Side-chain swaps in a minibinder for a Corynebacterium acetyltransferase

The target was a GNAT family acetyltransferase from Corynebacterium, or possibly one domain of it. The site lay mostly on its beta strands, with some helix and loop residues alongside.

Target sequence: MLETLWPPSTLQIRAGGLRIVAITDEHLPHVCTITFADIYGDTIPDHAFTWLFTSTPVAAAQFRWSNRANMSSKKWSLDLAAFNEHTGEFIGAIDLRATNFATTRCISTGSWVLHKHQGRGYGTTIRRAICEYGLVTLGATVMQTVWIAGNHASAAVSAKVGYRVVESVTAPAGPNGTPLPAVLAELRRDDYTPNPDVVITGHTPSLHEFLTGERPGPAPSE

Starting minibinder, 66 residues: GPMTYDEAYDILEANPDYTISEAEEVIRYWSLSNGHISDDDEDAGDQVRRFLRMMQVFFGWQYKPN

Structure prediction before any mutation:
Amino acid sequence: MLETLWPPSTLQIRAGGLRIVAITDEHLPHVCTITFADIYGDTIPDHAFTWLFTSTPVAAAQFRWSNRANMSSKKWSLDLAAFNEHTGEFIGAIDLRATNFATTRCISTGSWVLHKHQGRGYGTTIRRAICEYGLVTLGATVMQTVWIAGNHASAAVSAKVGYRVVESVTAPAGPNGTPLPAVLAELRRDDYTPNPDVVITGHTPSLHEFLTGERPGPAPSE
Amino acid sequence: GPMTYDEAYDILEANPDYTISEAEEVIRYWSLSNGHISDDDEDAGDQVRRFLRMMQVFFGWQYKPN
């Protein structure tokens, strides 16, 4: 029923003991009530996400509902949540975003892992999984991401995944959105080897058309 | 008080028909009012361009060429 109304609802991406799904209402408490300590522990870094200082739980929920409600093949933000496949424990959140994907073939991404789950390779596992989905399943030619120069954890994850820094930018941090030096990095399909350890289910023809604006080609011999 | 980041964000999000220069003026105004840049900074225009570039990539915004 929901899958005919909102195609992302069937998507499951599994990798490295994680199950990644599209955020629906049952997931909102996990992502809308996050505090500084949940991401950063006892020490707030200079590069801390601005939204942790400015957003209320209600505003965060409204942001998630707006993203879901306003998706179209011309512009979308696909918000995902990662869970431990065996325990069901919430691990972190991911966003994938595209504008005019049929033409640009470009997906930008952000992600974070709960502090208590950091240091276990989950960040790298998540990024590898969504790069496989974006580059192979959706047919993106490039995955893009941004991190503030002092965010060494994001830099390390991105290097392990195979991103290359391509541009200097600035990005907001802290309670006032102070612009800090940041980098734009890319992982191009031409440099990417598909990863068979990432298992994608529920990427239906309707979901493919919903995100890409095109029907997938007919399967050979079927 | 000074323009907040959220107010600048809201203006940019609400005006997808802006040119790049018009979007940069919002970021410049926000940045000046918060002391992130000053009129004397030789790098002020470059910092504004870099910030808009990040927002276009991260939020998927596409402003019109000048």

All structures and binding outcomes here came from computation, and none was measured. Each mutant was built on the best design so far, the incumbent, and compared with it. Swaps were always in the binder.

The first mutant had asparagine in place of His36 and methionine in place of Val57, which greatly reduced predicted binding. His36, in a loop, had rested on the target's Thr178 and Pro179, and Val57, in helix 3, on its Gln144 and Leu184. The mutant could not be placed reliably, and neither swap could be singled out.

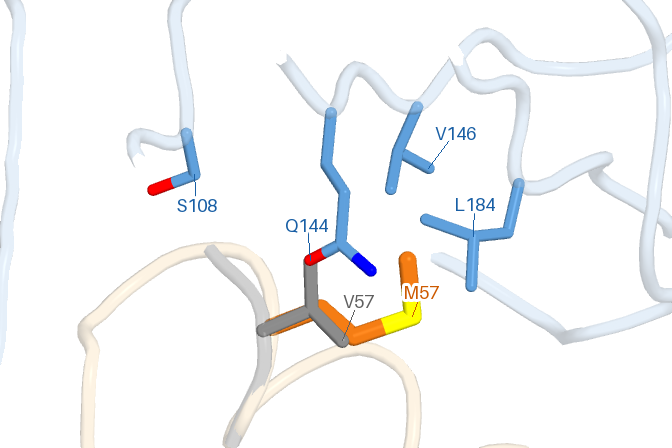
Methionine in place of Val57, overlaid on the earlier pose, with the old side chain gray, the new one orange and target residues Ser108, Gln144, Val146 and Leu184 blue. Only one of the repeated predictions is pictured each time, with dashes for its possible hydrogen bonds; the text counts only contacts that most of the models share.

When phenylalanine was introduced in place of His36, predicted binding improved. The new ring kept the target's Thr178 and Pro179 and also reached Asn176. A larger, less polar ring probably covered this patch better. This mutant became the incumbent.

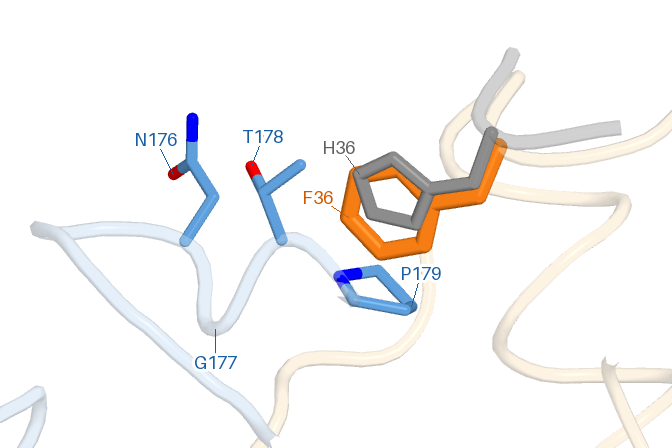
Phenylalanine in place of His36, beside target residues Asn176 to Pro179.

Glutamate in place of both Ile11 and Met54 left a far weaker predicted binder. Ile11 had made no lasting contact, whereas Met54, in helix 3, had lain against the target's Val146 and Val169 to Pro172. No dependable pose emerged. Charge on that largely nonpolar patch was a plausible cause, though the other swap might have disturbed helix 1.

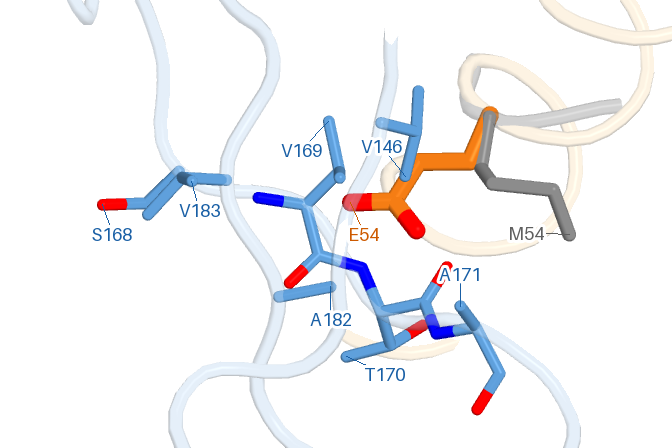
Glutamate in place of Met54, overlaid on the earlier pose near target residues Val146 and Ser168 to Ala171.

The effect of leucine in place of Tyr5 and tyrosine in place of Phe36 was to improve modelled binding. In helix 1, Leu5 kept the target's Pro172 but gave up Thr50. Tyr36 stayed on the target's Thr178 and Pro179 and, now bearing a hydroxyl, hydrogen bonded to the Asn176 backbone. Elsewhere, the binder's Arg50 gained a backbone hydrogen bond to the target's Thr170 as its neighbour Phe51 lost one. Both swaps were carried forward, their separate contributions unknown.

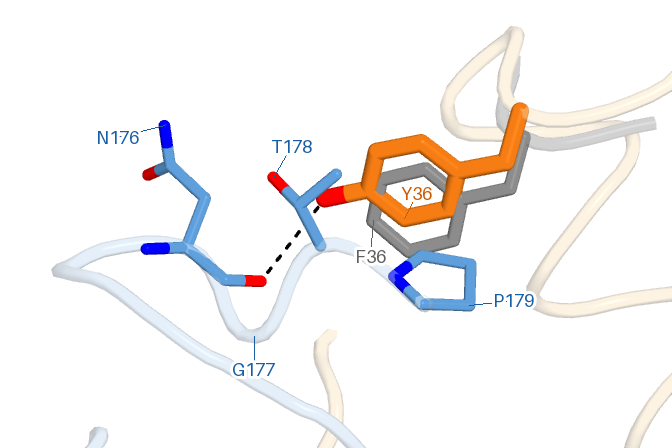
Tyrosine in place of Phe36, beside target residues Asn176 to Pro179.

When leucine went in place of Ser31 and phenylalanine in place of Tyr36, predicted binding was essentially unchanged. Leu31 picked up the target's Pro179 while the binder's Trp30 lost it, and Phe36 still packed but lacked the hydrogen bond to the target's Asn176. Gains and losses may have cancelled, and the incumbent stayed.

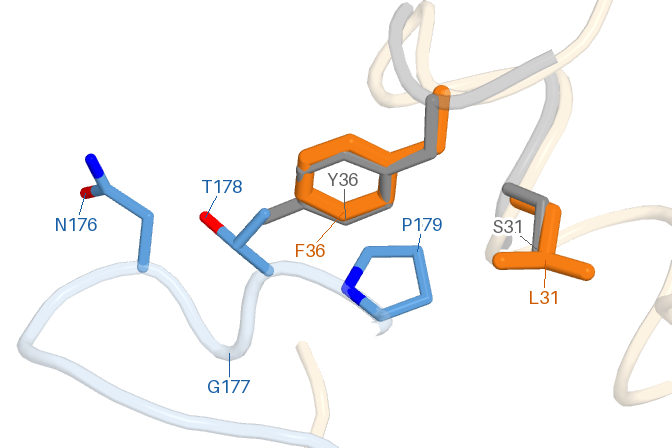
Phenylalanine in place of Tyr36 and leucine in place of Ser31, with target residues Asn176 to Pro179.

Tryptophan in place of both Leu5 and Tyr9 made for a much weaker predicted binder. Trp5 touched the target's Gly177 as well as Pro172, but Trp9 found no steady partner. The binder's Tyr36 lost its hydrogen bond, and Arg50 and Met54 stopped packing against the target's Thr170. The added bulk may have nudged the binder out of its seat.

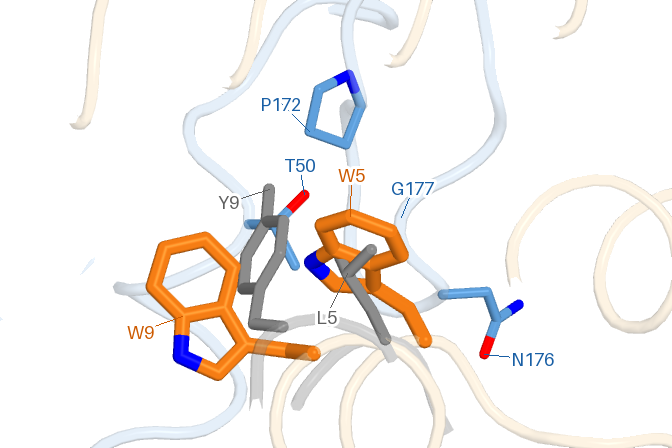
Tryptophan in place of Leu5 and Tyr9, with target residues Thr50, Pro172, Asn176 and Gly177.

Tyrosine in place of Leu5 and valine in place of Phe58 improved computed binding relative to the incumbent. The restored Tyr5 spanned the target's Thr50, Pro172 and Gly177. Val58, in helix 3, kept the backbone hydrogen bond to the target's Arg97 and the contact with Val146. Its neighbour Val57 gained the target's Gln144 and Val146, although the binder's Tyr36 lost its hydrogen bond. A smaller residue at 58 may have let the helix settle, but neither swap was tested alone. This became the incumbent.

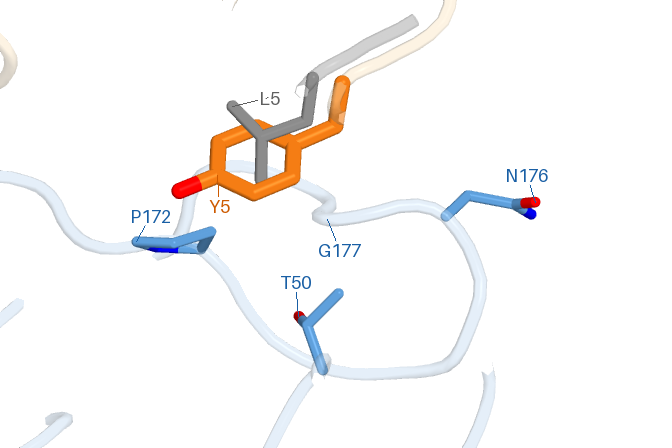
Tyrosine in place of Leu5, with target residues Thr50, Pro172, Asn176 and Gly177.

With threonine in place of Arg50 and tyrosine in place of Phe51, predicted binding was severely weakened. In helix 3, Arg50 had run along the target's Ser168 to Thr170, and Phe51 had nestled among its Thr170, Ala171, Pro172 and Pro179. The mutant had no trustworthy pose. Either a shorter side chain at 50 or a poorly accommodated hydroxyl at 51 could have been responsible.

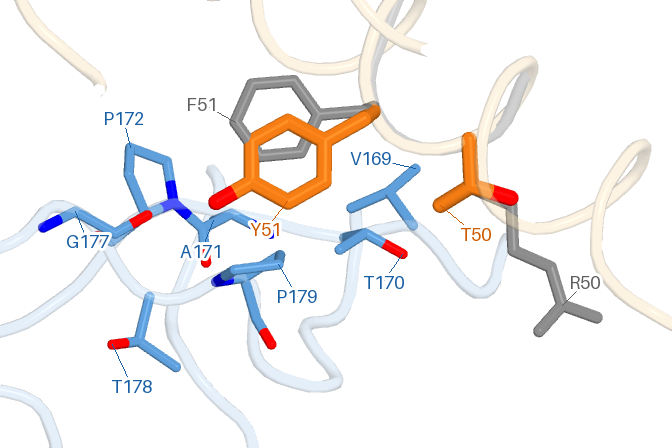
Tyrosine in place of Phe51 and threonine in place of Arg50, overlaid on the earlier pose near target residues Val169 to Pro172 and Pro179.

Leucine in place of Tyr36 left the design a far weaker predicted binder. Leucine kept the target's Pro179 but lost Thr178, and new contacts from the binder's Trp30 and Gln62 did not compensate. Since phenylalanine had also served here, the patch seemed to need a broad, flat ring more than hydrophobicity alone.

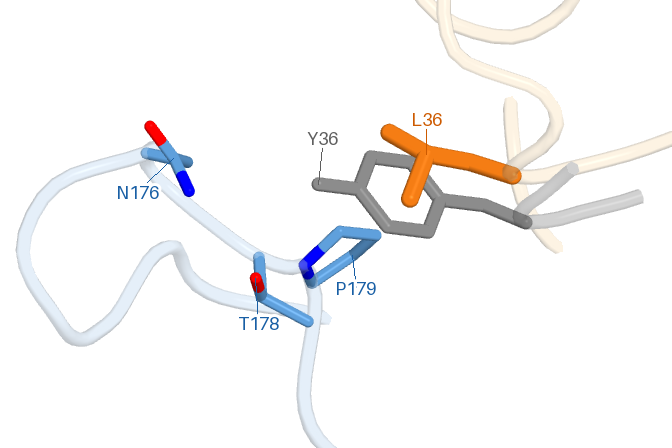
Leucine in place of Tyr36, with target residues Asn176, Thr178 and Pro179.

What serine in place of Phe51 and aspartate in place of Val58 did to modelled binding was reduce it sharply. The mutant's position on the target was uncertain. Serine removed the ring that had met the target's Pro172 and Pro179, and aspartate put a charge where valine had touched its Val146. Either could have been costly.

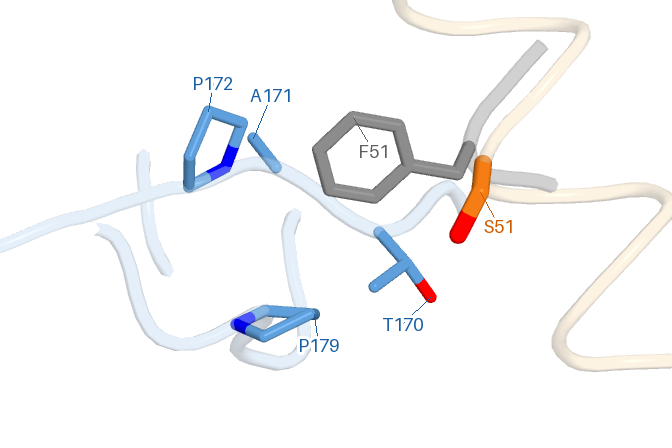
Serine in place of Phe51, with target residues Thr170 to Pro172 and Pro179.

When asparagine alone was put in place of Phe51, predicted binding fell steeply. It retained only the target's Thr170, losing Ala171, Pro172 and Pro179. Aromatic rings stack well against prolines, and a small polar amide apparently could not stand in.

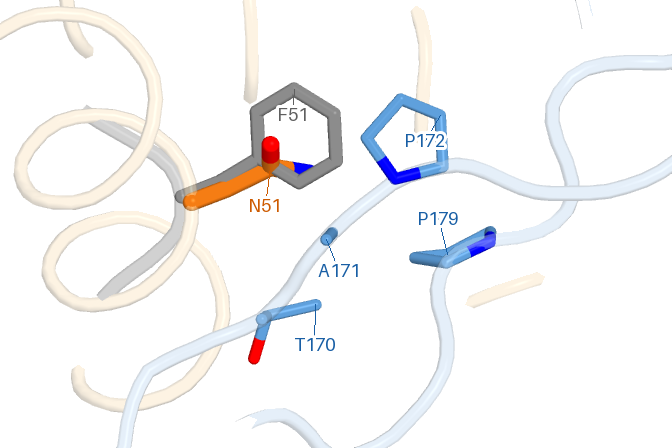
Asparagine in place of Phe51, with target residues Thr170 to Pro172 and Pro179.

Arginine in place of Val57 produced a much poorer predicted binder. Valine had fitted against the target's Gln144, Val146 and Leu184, its backbone hydrogen bonded to Ser108. No reliable pose was found for the mutant, but a long, charged side chain probably did not suit that compact, mostly nonpolar spot.

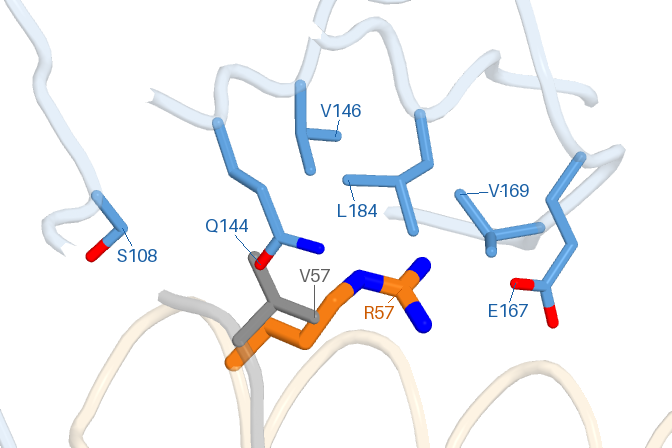
Arginine in place of Val57, overlaid on the earlier pose near target residues Ser108, Gln144, Val146 and Leu184.

Leucine in place of Tyr36 with glutamine in place of Met54 greatly reduced computed binding. Tyr36 had covered the target's Thr178 and Pro179, and Met54 its Val169 to Pro172, but the new contacts could not be assigned with confidence. Leucine had already been damaging alone, so this said little about glutamine.

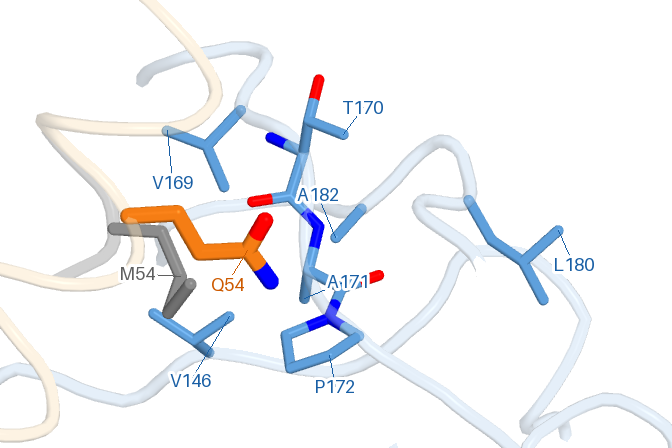
Glutamine in place of Met54, overlaid on the earlier pose near target residues Val146 and Val169 to Pro172.

When glutamate was introduced in place of Tyr5 and isoleucine in place of Phe51, predicted binding was far weaker. Both original rings had leaned on the target's Pro172. The binder now took a different pose, with Glu5 forming a salt bridge to the target's Arg215 and Ile51 against its Gly217 and Pro218. Losing the rings may have removed an anchor for the original pose.

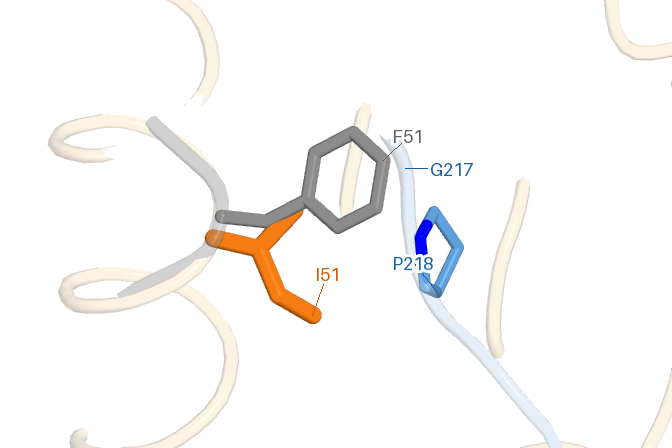
Isoleucine in place of Phe51, with the old binder overlaid on the new pose near target residues Gly217 and Pro218.

Arginine in place of Tyr5 and tryptophan in place of Met54 left a design expected to bind much more weakly. Arg5 only grazed the target's Thr50, Thr54 and Gly177. Trp54 kept most of methionine's partners and reached the target's Val146, but the binder's Val57 and Val58 lost that residue, and Phe51 lost the target's Ala171. Crowding by tryptophan, looser packing at position 5, or both could explain the result.

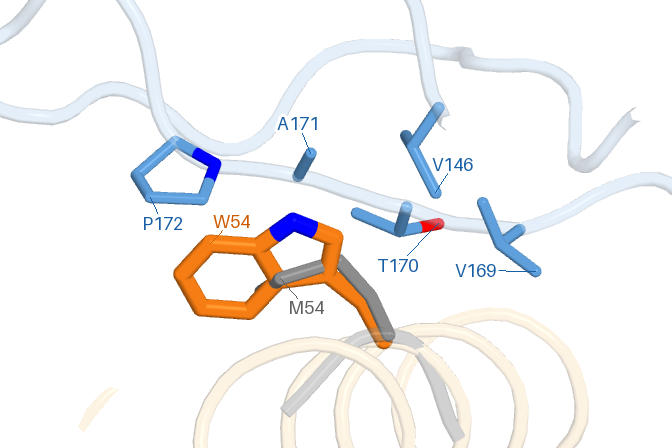
Tryptophan in place of Met54, with target residues Val146 and Val169 to Pro172.

The effect of glutamate alone in place of Met54 was a large drop in predicted binding. The pose changed, and the residue left the target's Val169 to Pro172 stretch to touch Pro216 and hydrogen bond to the Gly217 backbone. The original patch probably could not accept a buried charge, which would also suffice to explain the earlier double glutamate mutant.

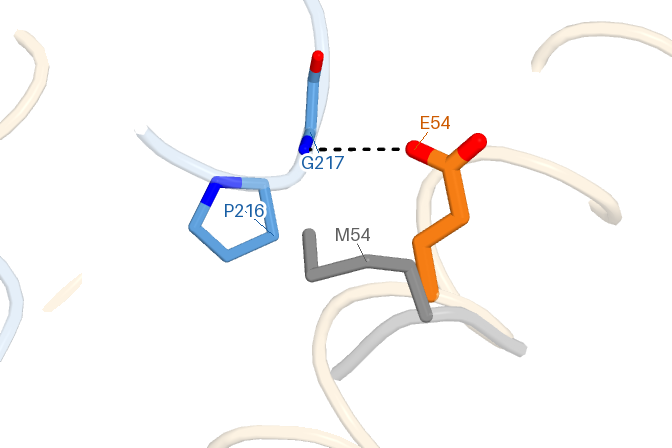
Glutamate in place of Met54, with the old binder overlaid on the new pose near target residues Pro216 and Gly217.

The best design overall was the seventh mutant, which differed from the start by tyrosine in place of His36 and valine in place of Phe58. It was predicted to bind far better than the start, with a confidently modelled interface.

Final sequence: GPMTYDEAYDILEANPDYTISEAEEVIRYWSLSNGYISDDDEDAGDQVRRFLRMMQVVFGWQYKPN

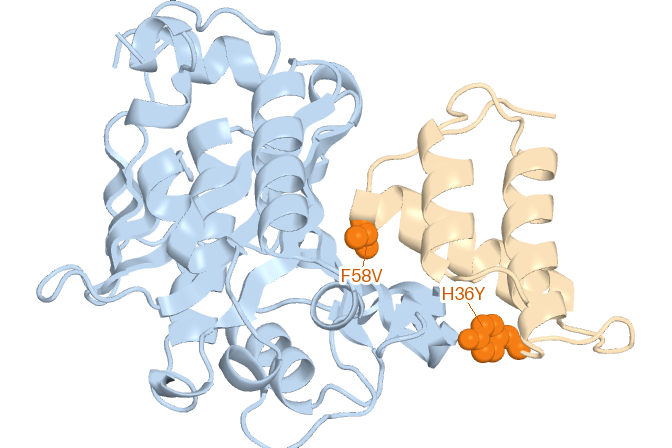
The final complex, with the target pale blue, the binder pale orange and its changed side chains, Tyr36 and Val58, as orange spheres.

For this target, the predictions favored a nonpolar face on binder helix 3: an aromatic ring at 51 against the target's Pro172 and Pro179, flexible methionine at 54 along its Val169 to Pro172 strand, and compact valines at 57 and 58 by its Val146. Binder position 36 did best with tyrosine or phenylalanine over the target's Thr178 and Pro179, while position 5 accepted tyrosine or leucine. Nearby, the binder's Arg50 made a backbone hydrogen bond with the target's Thr170, and its Arg53, never varied, formed a salt bridge with the target's Glu167.

The predictions most clearly disfavored leucine at 36, a small polar residue at 51, negative charge at 54 and arginine at 57. Tryptophans in helix 1 or at 54, and charges at 5 or 58, also looked risky, though that evidence came only from paired swaps.